# Side-chain swaps in a nanobody against L-malyl-CoA lyase

The target is L-malyl-CoA/beta-methylmalyl-CoA lyase (citE1) from Haloarcula marismortui.

Target sequence: MTRLCRTFQTAPAAIPNDNSAKFLVSGLTSKGFQAPDWLVPDIEDGTAPSMKDEAVDNIIEHIPDHADDFAGDILPRVEWAYDDANARERGIEQVTRLAEAVGEELDGFVFPKVGRLDDVRDAAGVIADAERDAGLPEGTLEMAIILETAPGRSDLREICQYATDSRLSGLVFGPVDYTAELGGRTLDGERPRWDGLLEALSNETSAADIVAIGGPFDQLFHERAGVTYYNAEGYADQVAYEATIGIDGSWSLHPKQTEQANRIHMPTVEEMERDLHKIESFNEAKREGTGAVVVDGQMVDEATYKNFANTVKTVRAIDETHPAQTEAYYDDDLLARARDVELIFG

Starting nanobody, numbered sequentially along the chain: QVQLQESGGGLVQPGGSLRLSCAASGFTFDRWEMSWVRQAPGEGREWVSYITESGSTIYYADSVKGRFTIARDNVKNTLYLLMDSLKSDDTAVYYCARGFQVWDRGTYKYGVEVWGQGTQVTVSS

Backbone model:
């Protein structure tokens, strides 16, 4: 069963603004399709070096006020780097402070710039120590990591295998830092696509039953005649590609991107109707003693049934967390069928 | 659903004044930057003025600076543009717009995401 994360929305936890928590609070209070599955209050690259302490303070101040109304998960991104002891020390302090002050409201932490498996184990140990010091039950706080270093990429399989027996629940791709570490360049405006890495990420996380999340889309705006417009089409294209290769979720920099990614990762009405029809037809045939049926020119048996069941499982996961989204997206009759149908094979 | 409704446009002599209003609904108005944008006949849209959510920071295009004043009332969810010393160059449809701002790599990036239907301002002798 796949953990729900259609959207991984980072929100700077502090910015140089009269309301320094502006984006954090916006993320915590977003409604409908703008509500992310994972909100990531960002202490790391989204917050200026001089504002890291204020970022932690803002998280502590604002999470308790909003967490009750936030349906998704909240996982701050702390400082970390496999090759920078000062970044690791600051990250340890940030995890410790946040777990103590708001650990009951948080779902976990995101660690950037991880190295090989031993570094991932070290990060998990930081969380375990913070749980113990805060009096939280062991395993309360999960971990996601950002795959953006050469050593991390080298240990991708080993890291994913570690997840089957640990708090590690997701891997996120960081293309900017990864390209820089490899010495990659942008020539003639062309950015590296990293399609092979994304395919490997999808494969290894699927084998470990954890979440794969794509990297950010930083071409946020078009400029036309002196006015800057949101680049909705560019983001939609990246999210659609990620979905087609089995990436579970997309990185979002703003509730508007979250809305697009949440919708694109929804099973369509057509997919739902088609797959429900095949499931319902097979279930009826099974009750009548028939072992397999042809529905719309396709044989439905136990093996193909599981493909159709995945559609229903995905909708049910979304519906459990965000019923307002499913109720807005599907008509009442279709949603009721998805909620009620018996899944004989899983 | 987000709605922005402009009013207050009309025909005015050069040197005259107009006050535009924009009623906002369907979102938490005091959490969003707002802008006025205009479009002259046969032209692309031109940014006019911008105001932060609290009203603490205001910017104007050079072409209107000193003549136009932007303001907001976060209790009434209303955006205003006071236009003085109007010129024929100011003839345009004026749109109320909700901003879309992202903090990226140490800087704010801003774009317009949502527009109203617009209100016509005609400055004619």
């Amino acid at each position: 069963m796949t953990r729900l994360c259609r959207t991984f929305q980072t929100a700077p936890a502090a910015i140089p603004n009269d309301n320094s928590a502006k984006f954090l609070v916006s993320g915590l209070t977003s409604k409908g399709f703008q509500a992310p599955d994972w909100l990531v209050p960002d202490i790391e690259d989204g917050t200026a070096p001089s504002m890291k302490d204020e970022a932690v303070d803002n998280i502590i101040e604002h999470i308790p006020d909003h967490a009750d109304d936030f349906a998704g998960d909240i996982l701050p991104r702390v400082e970390w780097a496999y090759d920078d002891a000062n970044a690791r020390e600051r990250g340890i302090e940030q995890v410790t402070r946040l777990a103590e002050a708001v650990g009951e409201e948080l779902d976990g932490f995101v660690f950037p710039k991880v190295g090989r498996l031993d570094d991932v184990r070290d990060a998990a140990g930081v969380i375990a120590d913070a749980e113990r010091d805060a009096g939280l039950p062991e395993g309360t706080l999960e971990m996601a990591i950002i795959l953006e270093t050469a050593p991390g990429r080298s240990d991708l399989r080993e890291i994913c295998q570690y997840a089957t027996d640990s708090r590690l629940s997701g891997l996120v791709f960081g293309p900017v830092d990864y390209t820089a570490e490899l010495g990659g360049r942008t020539l003639d405006g062309e950015r590296p696509r990293w399609d092979g890495l994304l395919e490997a990420l999808s494969n290894e996380t699927s084998a470990a039953d954890i979440v794969a999340i794509g990297g950010p889309f930083d071409q946020l705006f078009h400029e036309r005649a002196g006015v800057t417009y949101y680049n909705a089409e560019g983001y939609a294209d990246q999210v659609a590609y990620e979905a087609t290769i089995g990436i579970d979720g997309s990185w979002s920099l703003h509730p508007k991107q979250t809305e697009q990614a949440n919708r694109i990762h929804m099973p369509t009405v057509e997919e739902m109707e088609r797959d429900l029809h095949k499931i319902e037809s097979f279930n009826e045939a099974k009750r009548e003693g028939t072992g397999a049926v042809v529905v719309d020119g396709q044989m439905v048996d136990e093996a193909t049934y599981k493909n159709f069941a995945n559609t229903v499982k995905t909708v049910r996961a979304i519906d459990e967390t965000h019923p307002a989204q499913t109720e807005a997206y599907y008509d009442d009759d279709l949603l009721a069928r998805a909620r009620d149908v018996e899944l004989i094979f899983g | 659903q987000v709605q922005l409704q402009e009013s207050g446009g009309g025909l005015v002599q050069p040197g005259g004044s107009l006050r535009l209003s924009c009623a906002a609904s369907g979102f938490t108005f005091d959490r969003w930057e707002m802008s006025w944008v205009r479009q002259a006949p046969g032209e692309g849209r031109e940014w006019v003025s911008y105001i932060t959510e609290s009203g603490s920071t205001i910017y104007y295009a050079d072409s209107v600076k000193g003549r136009f004043t932007i303001a907001r009332d976060n209790v009434k969810n209303t955006l205003y543009l006071l236009m003085d010393s109007l010129k024929s160059d100011d003839t345009a449809v004026y749109y109320c717009a909700r901003g879309f701002q992202v903090w990226d790599r140490g800087t704010y990036k801003y774009g317009v995401e949502v527009w109203g239907q617009g209100t016509q301002v005609t400055v004619s002798s």

Every structure here is a computer model, and every effect on binding is predicted from those models rather than measured.

## Candidate 1: E113->S

In the starting design, our first baseline, the binder's CDR3 residue E113 lies against target K256 and forms a salt bridge with it. Of the baseline and the E113->S variant, the better predicted binder is the baseline.

Serine cannot be placed with confidence, so its contacts are unknown. Losing the negative charge beside the lysine is a plausible cost.

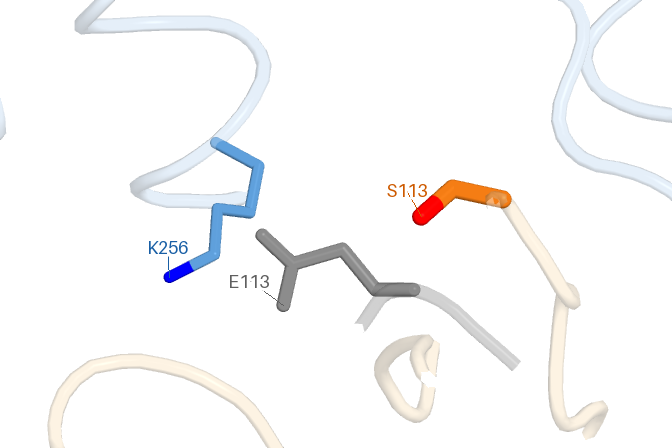
E113->S beside target K256, with the old side chain gray, the new one orange and the target residue blue. Throughout, dashed lines are the polar contacts of just the one model drawn; the text counts only contacts that most of the models share.

## Candidate 2: E113->N

This swap replaces the same glutamate, the partner of target K256, with a shorter, neutral amide. The prediction for E113->N is a binder likely looser than the baseline.

The pose is again uncertain. Asparagine can form hydrogen bonds, but these presumably cannot replace a charge pair. E113 stays.

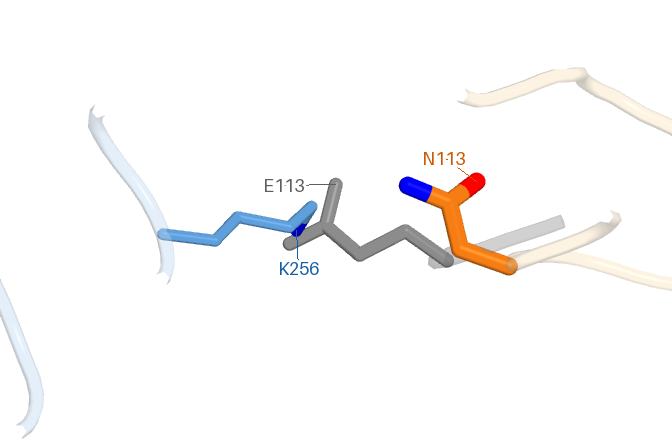
E113->N, shown with target K256.

## Candidate 3: S54->R

Binder S54, in CDR2, only grazes target D18. Applied to this binder, S54->R yields predicted binding about equal to that of the baseline, which is kept.

Arginine merely brushes target N19, suggesting a position too peripheral to matter much. Other contacts shift with little net effect: binder W32 moves from target H254 to K256, and binder E33 loses its salt bridge to target K22.

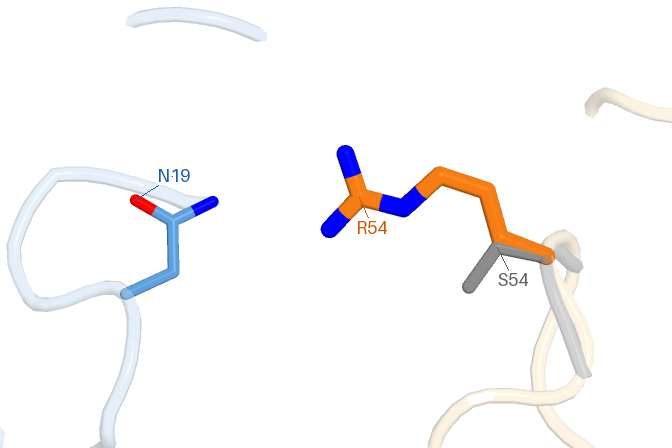
S54->R near target N19, with the old binder laid onto the new pose.

## Candidate 4: E113->D

Here the binder's acid facing target K256 keeps its charge and becomes one methylene shorter. With E113->D, predicted affinity rises sharply, and this variant becomes the baseline.

D113 retains the salt bridge and now rests against target Y230. The shorter, less flexible acid may hold the charge pair in a snugger fit. The gain comes even though binder S56 loses a hydrogen bond to target D18 and binder R98 ends up near the like-charged target K256.

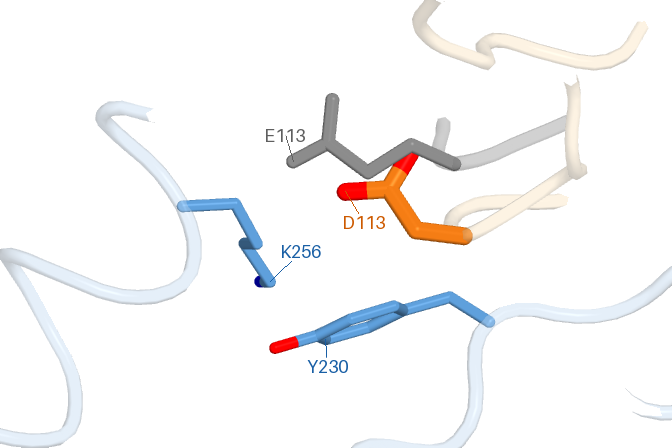
E113->D with target Y230 and K256.

## Candidate 5: R98->D

Binder R98, in CDR3, puts a positive charge close to target K256, and this swap reverses it. Once R98->D is made, the modelled interaction is undermined, so R98 stays.

D98 does form a salt bridge with the lysine. However, binder E33 loses its bridge to target K22, and binder E53 stops packing against that residue. These losses may outweigh the new contacts: relieving one apparent repulsion need not help the whole interface.

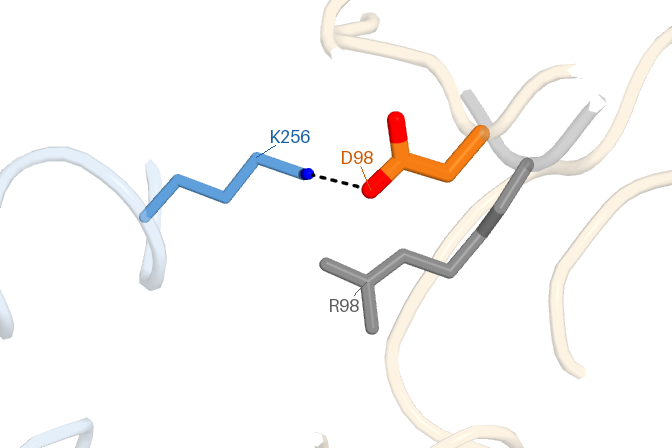
R98->D next to target K256.

## Candidate 6: W103->L

Binder W103, in CDR3, covers a nonpolar patch of target P12, I15, P16 and F23, and hydrogen-bonds to the backbone of target G46. Upon W103->L, the complex is expected to form about as readily, and the baseline stands.

Leucine keeps only the contact with target P12. Its hydrophobic character may suit the patch, but the contacts do not explain why losing so much costs so little.

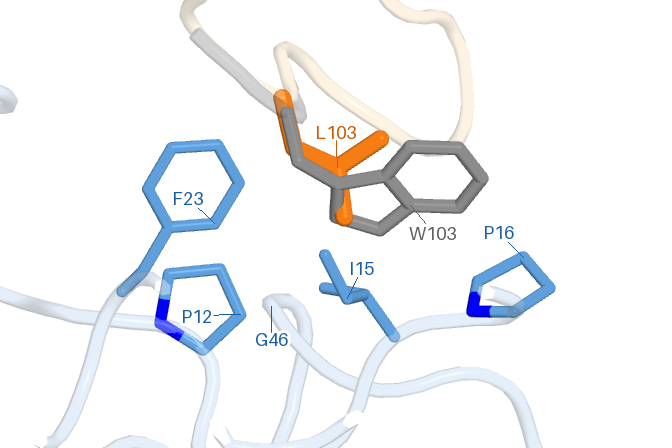
W103->L among target P12, I15, P16, F23 and G46.

## Candidate 7: W103->Q

A polar amide now replaces the binder's tryptophan on that same patch. Between the baseline and the W103->Q variant, the prediction favors the baseline.

Glutamine touches target P12 and preserves the hydrogen bond to G46, while binder R105 gains contacts with target D45 and V176. Since leucine gives up the same packing without a penalty, the likely problem is a polar group in greasy surroundings.

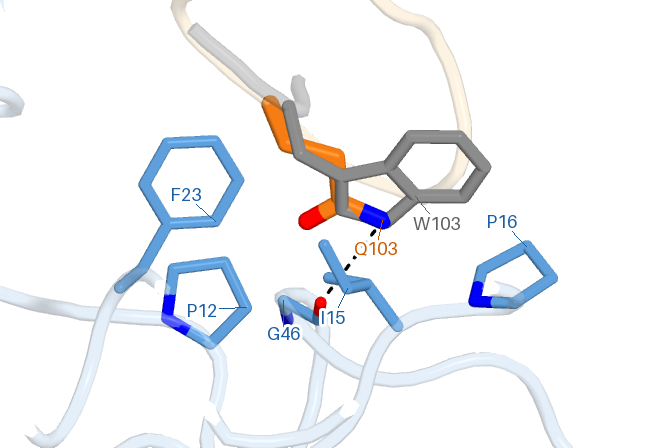
W103->Q with target P12, I15, P16, F23 and G46.

## Candidate 8: W103->Y

This candidate trades the binder's indole, with its nonpolar packing and its bond to target G46, for a phenol ring. W103->Y yields a tighter predicted binder and is carried forward.

Tyrosine lies against target P12, I15, P16 and F23 without the hydrogen bond. Taken together, the swaps here suggest that covering the patch matters more than that bond. The contacts alone do not show why tyrosine beats tryptophan, though a smaller ring may fit more easily.

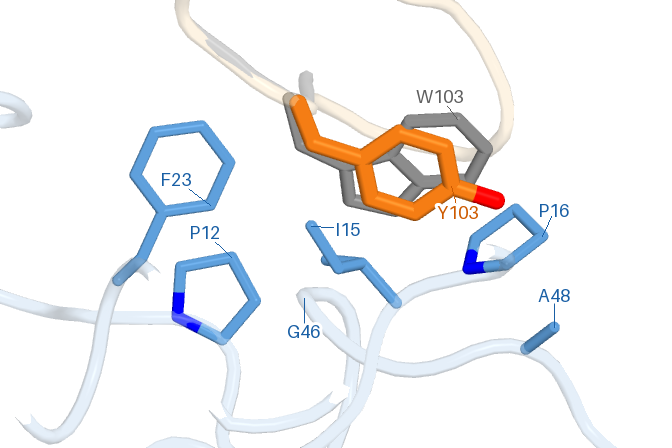
W103->Y amid target P12, I15, P16, F23, G46 and A48.

## Candidate 9: Y108->D

In the current baseline, the binder's CDR3 residue Y108 leans on target I15 and P16 and hydrogen-bonds to the P16 backbone. With Y108->D, computed affinity falls, and the tyrosine is retained.

Aspartate finds no lasting partner on the target. A short, charged side chain probably cannot cover this nonpolar surface, and new hydrogen bonds from binder R45 to target A225 and Y229 apparently do not compensate.

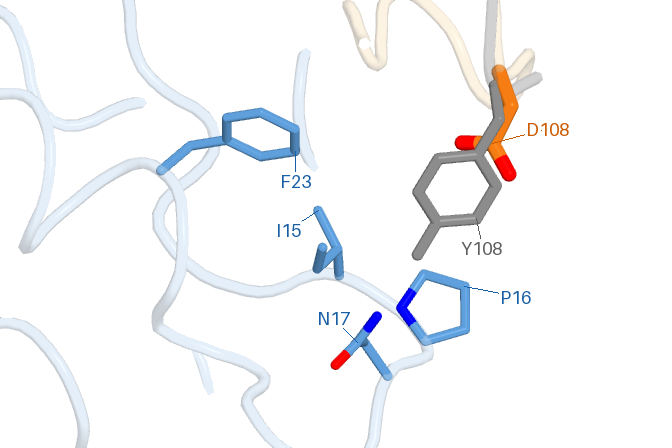
Y108->D with target I15, P16, N17 and F23.

## Candidate 10: Q101->S

Binder Q101, in CDR3, hydrogen-bonds to target K22. Once Q101->S is made, the predicted interaction is strengthened, giving a new baseline.

Serine makes only glancing contact with target F23 and H254. Binder W32 gains packing against target K256, while binder E33 loses its salt bridge to target K22. A small residue might let the loop settle better, but the contacts offer no clear explanation.

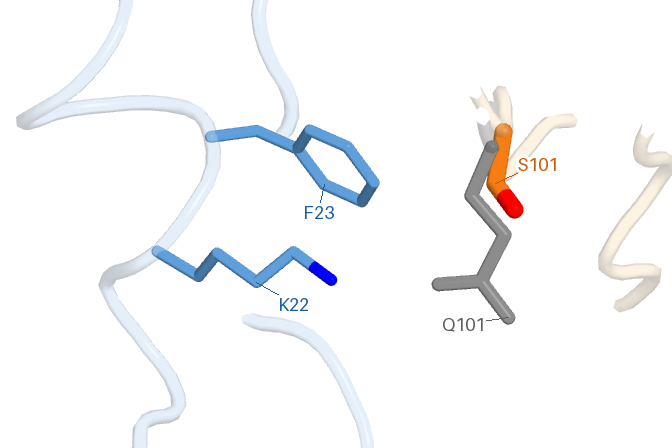
Q101->S near target K22 and F23.

## Candidate 11: D104->Y/V112->M

Both swaps lie in the binder's CDR3. D104 has no stable contact with the target, while V112 pairs backbone to backbone with target T228 and Y230. Upon D104->Y/V112->M, the complex is predicted to form more readily, and both swaps join the baseline.

Y104 now packs against target D218 and L253, and M112 keeps the backbone bonds. Binder V102 and Y108 also gain packing with target H254 and P16, respectively. Added contact and the removal of an acid near target D218 could both help, but neither swap is tested alone, so neither can claim the gain.

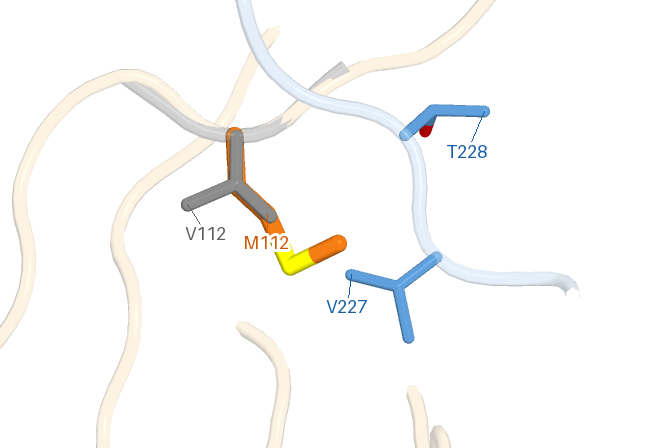
V112->M alongside target V227 and T228.

## Candidate 12: F100->T

The ring of binder F100, in CDR3, nestles among target F221, Y230, H254 and K256. Of the baseline and the F100->T variant, the baseline is by far the better predicted binder.

Threonine still touches target F221 and Y230 and hydrogen-bonds to H254, but no longer packs against H254 or K256. In CDR1, binder R31 loses its hydrogen bonds to target S26 and S30. The small polar side chain probably underfills the site and alters how the binder sits.

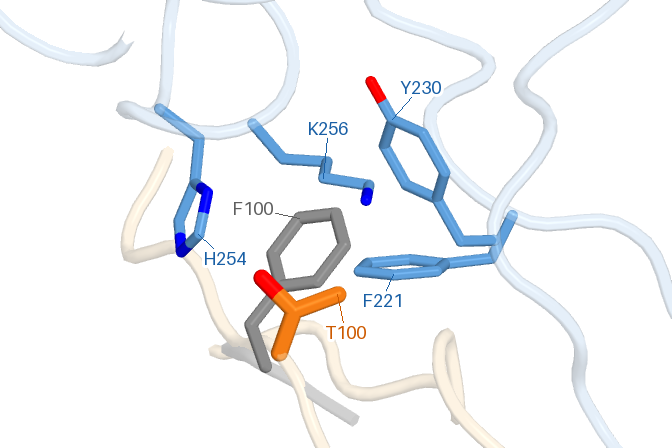
F100->T among target F221, Y230, H254 and K256.

## Candidate 13: F100->Y/D113->Y

Binder F100 occupies the site just described, while binder D113 touches target Y230 and forms the salt bridge with K256. The forecast for F100->Y/D113->Y is a binder likely far looser than the baseline, so neither swap is kept.

Y100 preserves the ring's packing and adds a hydrogen bond to target H254. Y113 rests on target Y230 and K256 without a salt bridge, and binder R31 again loses its bonds to target S26 and S30. Losing the charge fits the earlier results at binder position 113, but the extra hydroxyl at 100 may also hurt; this pair cannot separate the two.

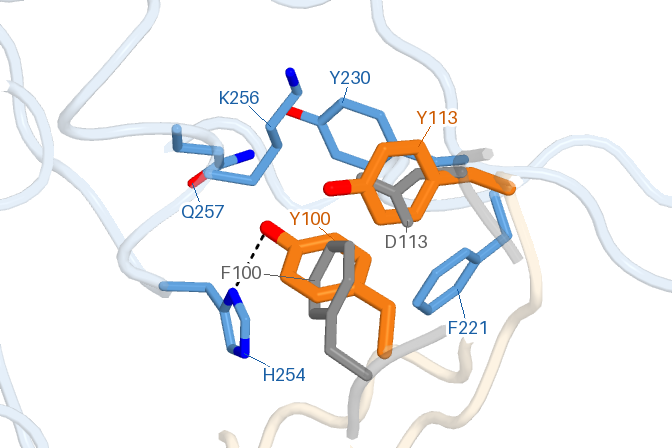
F100->Y/D113->Y with target F221, Y230, H254, K256 and Q257.

## Candidate 14: Y104->R

Binder Y104 lies against target D218 and L253. Applied to this binder, Y104->R yields computed binding on par with the baseline, so tyrosine stays.

Arginine packs against target P216 and L253 and forms a salt bridge with D218. Meanwhile, its binder neighbor R105 loses a bridge to target D177 and contact with V176. The gains and losses appear to cancel.

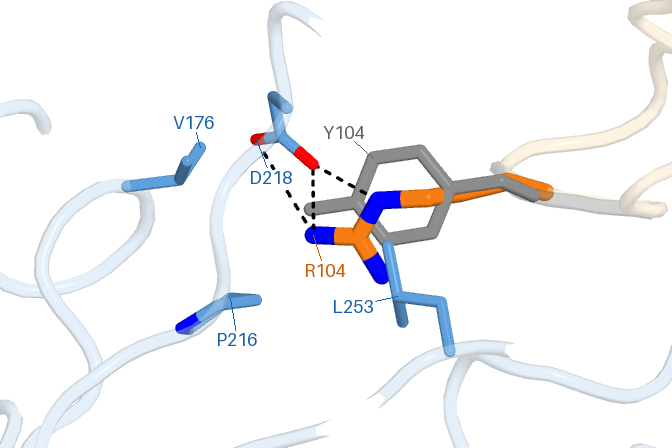
Y104->R with target V176, P216, D218 and L253.

## The best design and what the target wants

The best design carries Q101->S/W103->Y/D104->Y/V112->M/E113->D. It is predicted to bind far better than the start, and its interface is modelled with confidence.

Final sequence: QVQLQESGGGLVQPGGSLRLSCAASGFTFDRWEMSWVRQAPGEGREWVSYITESGSTIYYADSVKGRFTIARDNVKNTLYLLMDSLKSDDTAVYYCARGFSVYYRGTYKYGMDVWGQGTQVTVSS

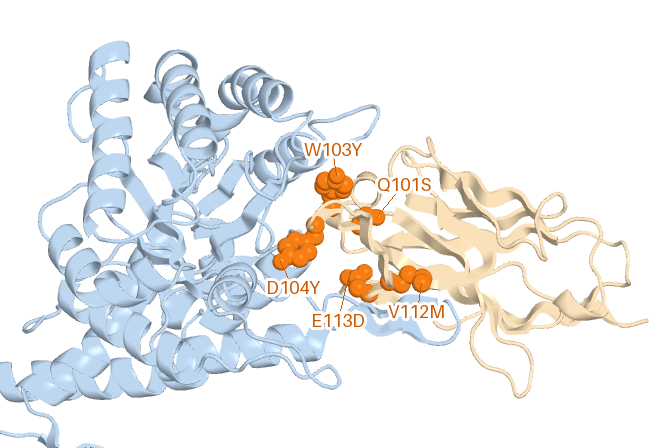
The whole final complex, with the target pale blue, the binder pale orange and the side chains that differ from the start as orange spheres.

The predictions favor an interface carried mainly by CDR3. Binder position 113 needs an acid facing target K256, with aspartate much preferred to glutamate. Position 100 does best with phenylalanine among target F221, Y230, H254 and K256. Tyrosines at binder 103 and 108 suit the nonpolar patch around target I15 and P16.

Elsewhere in the binder, serine is favored over glutamine at 101, and tyrosine and arginine serve about equally at 104. Position 112 pairs with a target strand through its backbone, and methionine there is supported only together with the swap at 104.

The predictions argue against neutral residues at binder 113, threonine at 100, glutamine at 103 and aspartate at 108. They also caution against judging a swap by one new salt bridge: at binder 98 and 104, gaining one comes with losing another, and predicted binding does not improve.